The binder covers a patch of strands and loops on a Cupin 2 conserved barrel domain protein from Bacillota. This surface offers two aromatic side chains, a tryptophan and a phenylalanine, along with acidic groups and a glycine-rich loop that carries an arginine.

Target sequence: MISRGSEMFKEIKEQMRGGKGSVEITHILKQDEINGKARLIAKVSLNPGCSIGWHEHVNEEEIYYIIRGKALVDDNGEKHELNPGDASLTVGGKFHSIENIGDDVLEFVAIILLYV

The starting design, a helical minibinder of 87 residues: QALSARARRGGSSPAGRRELARLLAEARRERPELLELIEKGEMKVSEAYQIAQKIREEMREEGFSSEDIREVMRIYTRALHKLERGV

Predicted starting complex, target first:
């Protein structure tokens, strides 16, 4: 199976998890196309100053991999600046948030792996 | 008053422990009210999260520890997590 970038499903969420501004989610694979134990494999885009609010993962974990821009990730209460090539892992029971603190678009891959 | 709470790391002092207990009780009381408003279509899930984020920010300004903040936030947000689309 091939997923073409021009055909990927996109959605826009406002104030996601109580964050700031808009979040564009480009589903690299739709959920019905994922055969393994994952519920999200997506590219996420944030304009400057936009964010996903601080939230918990339960019985799952999330990877953020930065491909463009500069992020501020709050990793379970500790803030870290992430650049392209950097990643974060938020395991079940932990909280995280991500904000675009740069002046260009922030793009990252988000993967949610299920523990069950 | 806010500075004294900030200096005491949340539940480590008698005053901090009482304030944390009040915040936990309030969170438990408010959670079903927020869920009811969402079910009725009177509130978005994002707006309920914003209420929780405001409480988190206030707790940070008051000097509560990250662990105390997580405890309160879990009460507000775990039910909201189940309402996210694409679970």
């Amino acid at each position: 199976m091939i997923s073409r970038g021009s055909e990927m499903f996109k959605e826009i969420k406002e104030q996601m998890r109580g964050g700031k501004g808009s979040v564009e989610i480009t589903h690299i694979l739709k959920q019905d196309e994922i055969n393994g134990k994952a519920r999200l494999i997506a590219k996420v885009s944030l304009n400057p100053g936009c964010s996903i609010g601080w939230h918990e993962h339960v019985n799952e974990e999330e990877i953020y991999y930065i491909i463009r821009g500069k992020a501020l990730v709050d990793d379970n209460g500790e803030k870290h600046e992430l650049n392209p090539g950097d990643a974060s892992l938020t395991v079940g029971g932990k909280f995280h948030s991500i904000e675009n603190i740069g002046d260009d678009v922030l793009e990252f891959v988000a993967i949610i792996l299920l523990y069950v | 008053q806010a500075l004294s709470a900030r200096a005491r790391r949340g539940g480590s002092s008698p005053a901090g422990r009482r304030e944390l207990a009040r915040l936990l009780a309030e969170a438990r009381r408010e959670r079903p009210e927020l869920l009811e408003l969402i079910e009725k279509g009177e509130m978005k899930v994002s707006e309920a999260y914003q209420i929780a984020q405001k409480i988190r920010e206030e707790m940070r300004e008051e000097g509560f520890s990250s662990e105390d903040i997580r405890e309160v936030m879990r009460i507000y947000t775990r039910a909201l997590h189940k309402l996210e689309r694409g679970v």

Helix 3 of the binder lies along the target loop from Gln15 to Gly18 and reaches target Trp54 and Asp74. Helix 4 covers target Trp54, Glu56, Asn76 and Phe95. All structures and changes in binding described here come from computation, not experiment. Each variant is compared with the parent sequence, meaning the best design so far.

## Variant 1: R74N

Binder Arg74, in helix 4, forms a salt bridge with target Glu56, rests against Phe95 and hydrogen-bonds to the backbone of Gly93. With asparagine here, predicted binding is greatly reduced. No reliable bound arrangement emerges. A short, neutral amide probably cannot span partners that arginine reaches all at once.

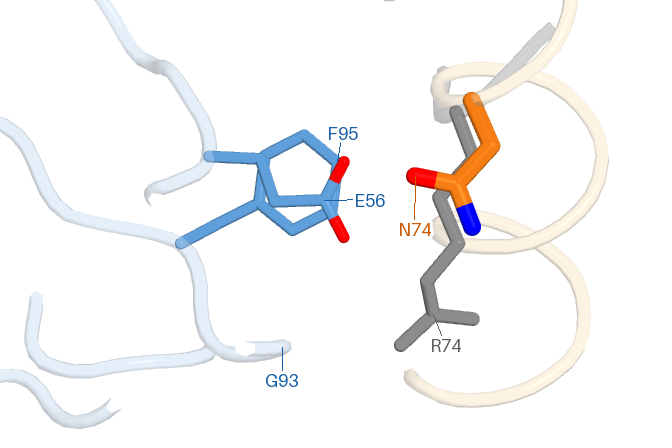
R74N, with the old side chain in gray, the new one in orange, and target Glu56, Gly93 and Phe95 in blue. Here and below, any dashes link polar atoms that lie close in one sampled model; the discussion ignores those that don't recur across predictions.

## Variant 2: E84Y+R85Q

In the binder's C-terminal loop, Glu84 grazes target Arg17 and Arg85 grazes target Lys13. The predicted effect of the pair is negative. Tyr84 lies against target Met16 and Arg17, while Gln85 only brushes target Lys13 and Arg39. These contacts do not explain the loss, and neither edit can be singled out.

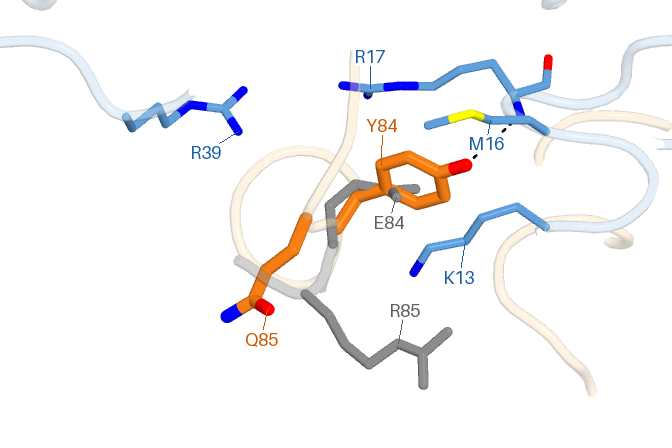
E84Y+R85Q beside target Lys13, Met16, Arg17 and Arg39.

## Variant 3: T77S

Thr77 of binder helix 4 makes glancing contact with target Phe95. Removing its methyl group reduces predicted binding. Ser77 hydrogen-bonds to target Glu56 and meets Phe95, but binder Gln53 loses its bond to the backbone of target Arg17. The smaller residue may let the binder settle differently, at a cost to helix 3.

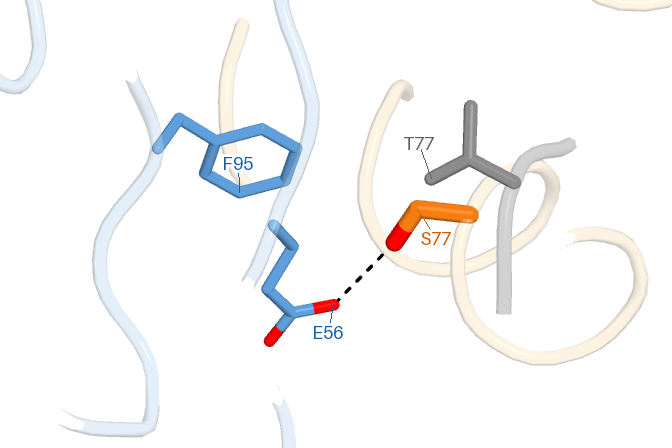
T77S with target Glu56 and Phe95.

## Variant 4: Y49S

Binder Tyr49, in helix 3, lies against target Arg17 and hydrogen-bonds to it. Serine has a negative predicted effect. It still touches Arg17, without the hydrogen bond, and binder Gln50 gains bonds to target Gln15 and the Gly19 backbone. These apparently cannot replace the broad surface that an aromatic ring offers an arginine.

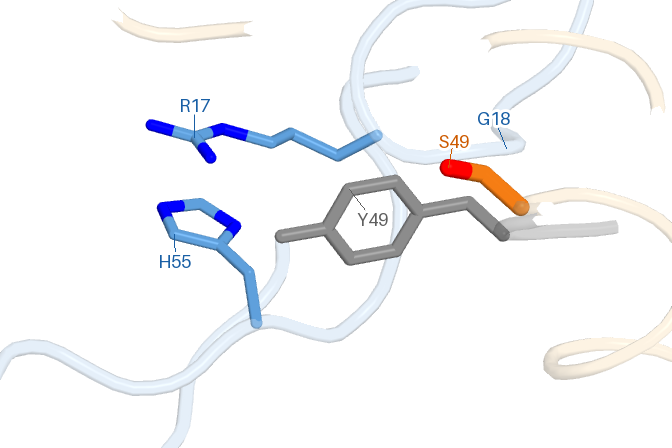
Y49S near target Arg17, Gly18 and His55.

## Variant 5: S46A+S66I

Ser46 in binder helix 3 sits against target Gln15, and Ser66 in helix 4 just reaches target Gly77. Predicted binding is essentially unchanged, so neither edit is kept. Ala46 still meets Gln15, and Ile66 contacts target Trp54, Asn76 and Gly77, while binder Arg70 loses its bond to the Asn76 backbone. A neutral pair can mean two silent edits or two that cancel.

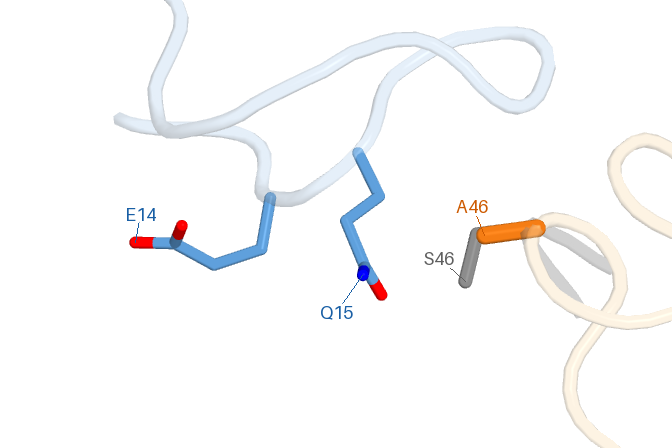
S46A beside target Glu14 and Gln15.

## Variant 6: R70H+E84Q

Arg70 of binder helix 4 stretches across target Trp54, Asn76 and Phe95 and hydrogen-bonds to the Asn76 backbone. Binder Glu84 skims target Arg17. Together the edits reduce predicted binding.

His70 gives up Trp54 and the hydrogen bond, and Gln84 remains peripheral. Binder Met73 also leaves Trp54, and binder Gln53 loses its bonds to the target backbone. Loosening around the tryptophan is a plausible cause, though the two edits are not separated.

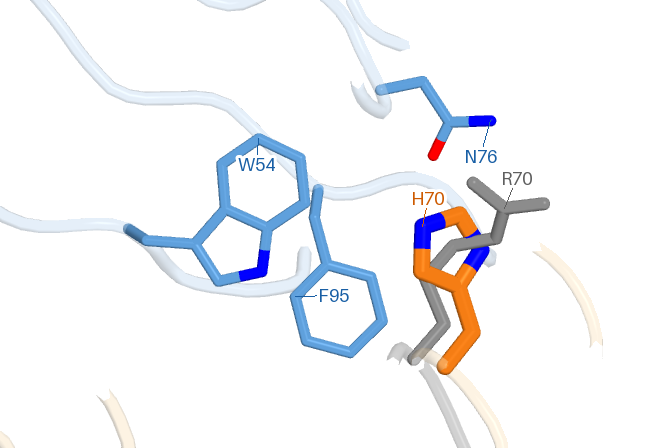
R70H among target Trp54, Asn76 and Phe95.

## Variant 7: E84D

This edit shortens binder Glu84, which lightly touches target Arg17, and preserves its charge. The predicted effect is neutral, and the parent sequence stays. Asp84 forms a salt bridge with target Lys13. Ion pairs at the edge of an interface often add little, because water already solvates both charges well.

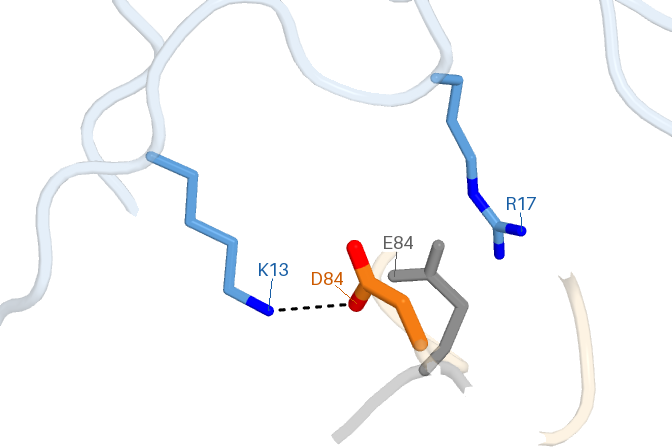
E84D with target Lys13 and Arg17.

## Variant 8: R85Y

Next along the binder loop, Arg85 has only a faint contact with target Lys13. Tyrosine leaves predicted binding about the same and is not adopted. Its ring brushes target Lys13, Arg17 and Arg39, so one loose contact seems to replace another.

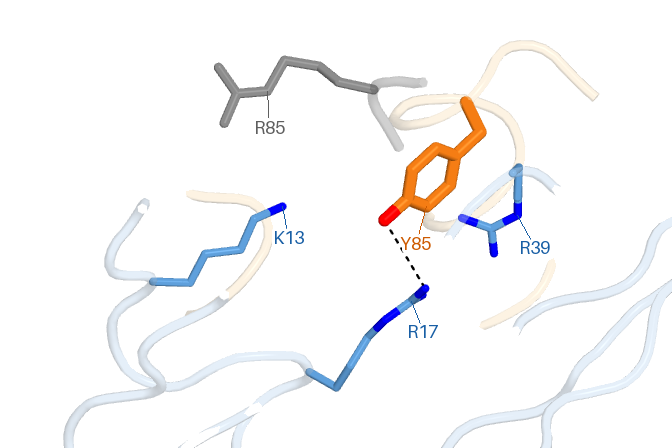
R85Y near target Lys13, Arg17 and Arg39, with the old binder laid onto the new pose.

## Variant 9: R74P

Proline replaces binder Arg74, the partner of target Glu56, Gly93 and Phe95. The predicted effect is strongly negative, and the binder cannot be placed with confidence. Proline may distort helix 4, but asparagine is also very costly here, so the simplest shared explanation is the loss of arginine's interactions.

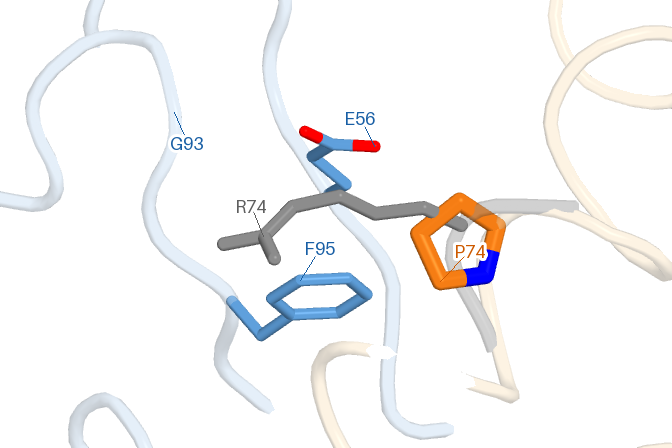
R74P with target Glu56, Gly93 and Phe95.

## Variant 10: E84A+V87L

Binder Glu84 grazes target Arg17, and the terminal Val87 has no lasting contact with the target. Predicted binding is sharply reduced. There is no dependable pose from which to read new contacts, and the sparse old ones explain neither the size of the loss nor which edit causes it.

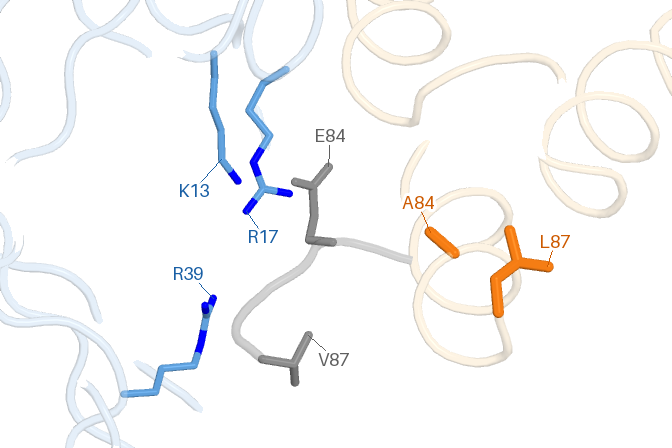
E84A+V87L laid onto the earlier design's pose, near target Lys13, Arg17 and Arg39.

## Variant 11: R56V+G86L

Arg56 in binder helix 3 leans on target Trp54 and forms a salt bridge with Asp74. Binder Gly86, in the terminal loop, scarcely meets target Arg39. This combination has a negative predicted effect.

Leu86 gains contact with target Met16 and bonds through its backbone to Arg39. Val56, however, has no stable partner, and binder Gln53 loses its bond to the Trp54 backbone. Losses around the tryptophan may outweigh the gains in the loop.

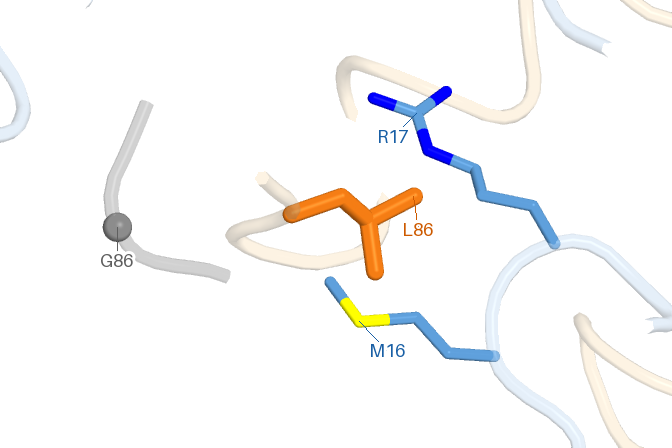
G86L near target Met16 and Arg17, with the old binder superimposed on the new pose.

## Variant 12: R56M+R70N

Both binder arginines touch target Trp54. Arg56 also pairs with target Asp74, and Arg70 reaches target Asn76 and Phe95. Replacing both reduces predicted binding.

Met56 keeps Trp54 but has no polar link to Asp74. Asn70 hydrogen-bonds to Trp54 and Asn76 and stays on Phe95, while binder Gln53 loses its bond to the backbone of target Arg17. The new bonds apparently do not repay the loss of two long, polar side chains.

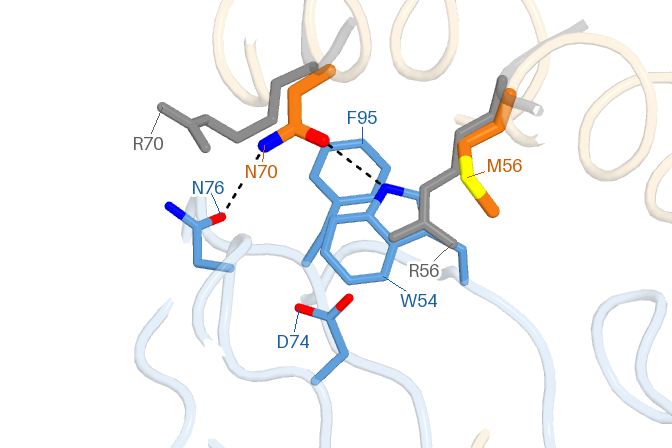
R56M+R70N around target Trp54, Asp74, Asn76 and Phe95.

## Variant 13: M73I

Met73 in binder helix 4 rests against target Trp54 and Phe95. With isoleucine, predicted binding is about unchanged, and methionine stays. Ile73 touches both rings, although binder Arg78 is no longer snug against target Glu56. In this setting, either hydrophobic side chain seems adequate.

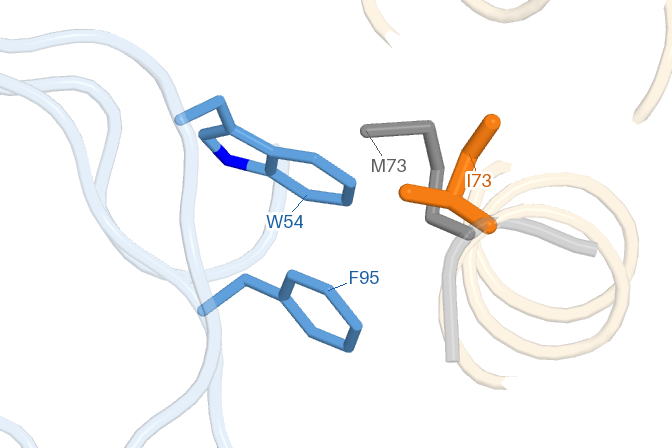
M73I beside target Trp54 and Phe95.

## Variant 14: S66I

Binder Ser66, in marginal contact with target Gly77, is now edited alone. Predicted binding is improved, and S66I enters the parent sequence. Ile66 settles against target Trp54 and Gly77, probably burying nonpolar surface that serine leaves open. The comparison with variant 5 suggests that S46A offsets this benefit there.

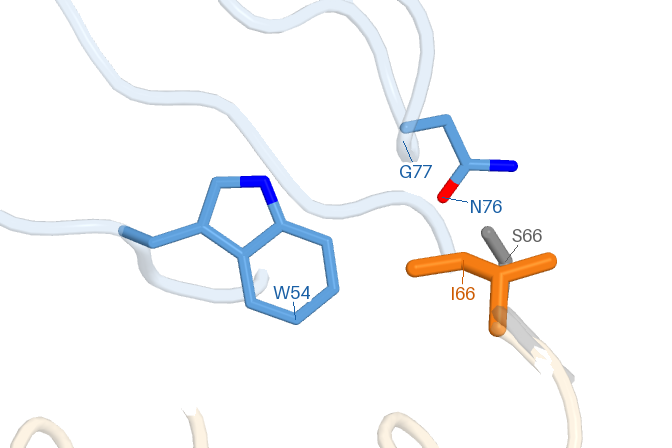
S66I with target Trp54, Asn76 and Gly77.

## Variant 15: R70F

In the new parent sequence, binder Arg70 still spans target Trp54, Asn76 and Phe95 and bonds to the Asn76 backbone. Phenylalanine has a large negative predicted effect. It touches the same residues, but its ring cannot make the hydrogen bond. Despite the aromatic neighbors, the position appears to favor a flexible side chain with a polar tip.

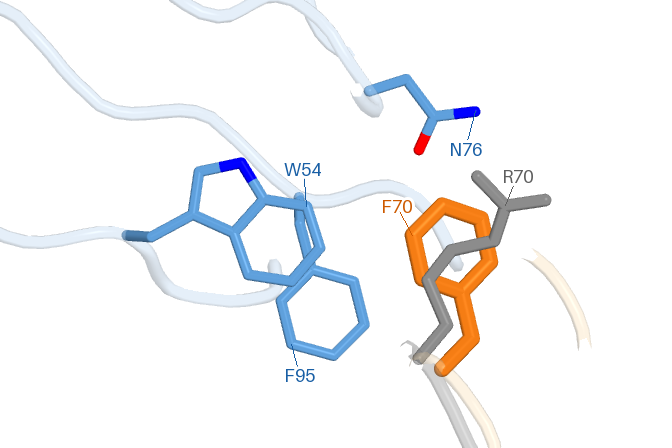
R70F among target Trp54, Asn76 and Phe95.

## Variant 16: R56Y+H81E

Binder Arg56 contacts target Trp54 and pairs with Asp74, while His81 in binder helix 4 lies against target Val58. The predicted effect is positive, and both edits join S66I in the parent sequence.

Tyr56 keeps both partners, resting on Trp54 and hydrogen-bonding to Asp74. Glu81 forms a salt bridge with target Arg17. Binder Tyr49 gains target His55 but loses its hydrogen bond to Arg17, binder Gln53 closes onto target Gly53 and Trp54, and binder Arg70 releases Trp54 and the backbone of target Asn76. The gain may reflect the new ion pair, a closer fit of helix 3, or both, so neither edit takes sole credit.

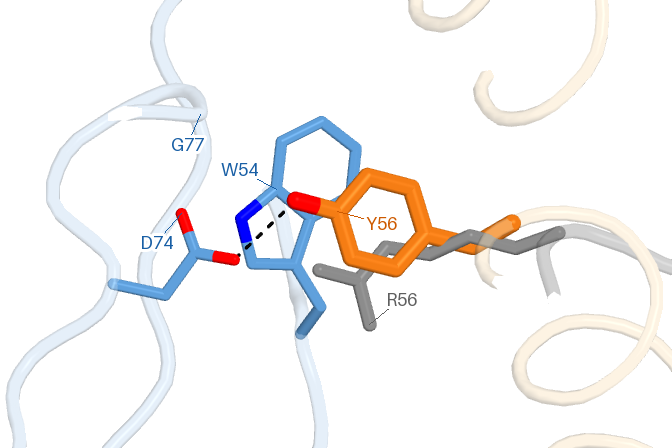
R56Y beside target Trp54, Asp74 and Gly77.

## Variant 17: R70N+M73I

Binder Arg70 now hydrogen-bonds to target Asn76 and rests on Phe95, while binder Met73 touches target Trp54 and Phe95. Predicted binding is greatly reduced by the pair.

Asn70 bonds to Trp54 and Asn76 and keeps Phe95, but Ile73 holds only Phe95. Binder Tyr49 slips off target His55, Gln53 loosens from target Gly53 and Trp54, and Glu81 approaches the like charge of target Glu60. The two shorter side chains may shift how the whole binder sits.

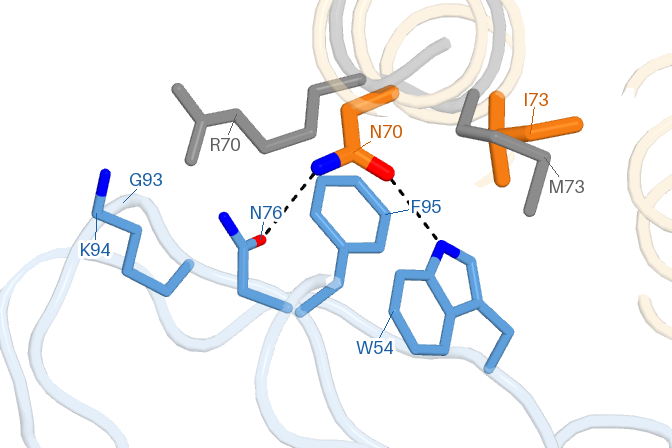
R70N+M73I with target Trp54, Asn76, Gly93, Lys94 and Phe95.

## Variant 18: R70N

Here only binder Arg70, the partner of target Asn76 and Phe95, changes. The predicted effect is negative, and arginine stays. Asn70 retains both contacts, yet binder helix 3 again loses packing against target Gly53, Trp54 and His55, so arginine's length or charge may help seat the binder. The loss is smaller than in variant 17, suggesting that M73I, neutral in the starting design, is costly in this background.

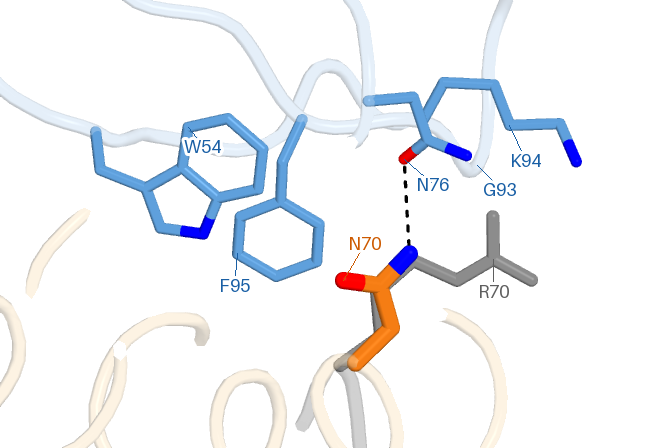
R70N near target Trp54, Asn76, Gly93, Lys94 and Phe95.

## What this target wants from a binder

The best design carries R56Y+S66I+H81E. Its predicted binding is greatly improved over the start, and its interface is modelled with confidence.

Final sequence: QALSARARRGGSSPAGRRELARLLAEARRERPELLELIEKGEMKVSEAYQIAQKIYEEMREEGFSIEDIREVMRIYTRALEKLERGV

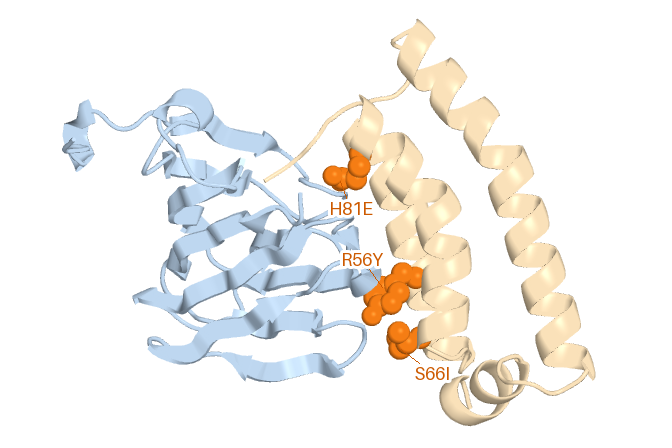
The whole final complex, with the target in pale blue, the binder in pale orange and the side chains that differ from the start as orange spheres.

The predictions favor nonpolar cover for target Trp54 and Phe95, surrounded by polar contacts. In the final model, binder Met73 touches both rings, and Gln53, Tyr56 and Ile69 gather around Trp54. Binder Ile66 extends the cover over target Asn76 and Gly77, a place where isoleucine is preferred to serine.

On binder helix 4, the predictions favor arginine at position 74, where it joins target Glu56, Gly93 and Phe95, and at position 70, where it meets target Asn76 and Phe95. Binder Arg78 also complements Glu56. On helix 3, they favor tyrosine at position 49 against target Arg17, and several poorer variants lose bonds from binder Gln53 to the target backbone. Tyrosine at binder position 56, reaching target Asp74, and glutamate at 81, facing target Arg17, are favored as a pair.

The edits to avoid, by these predictions, are replacing binder Arg74 or Arg70, shrinking Tyr49 or Thr77 to serine, and combinations that strip contacts from target Trp54. The binder's terminal loop calls for caution: it contacts the target in the final model, but no variant that edits it improves predicted binding, and one reduces it greatly.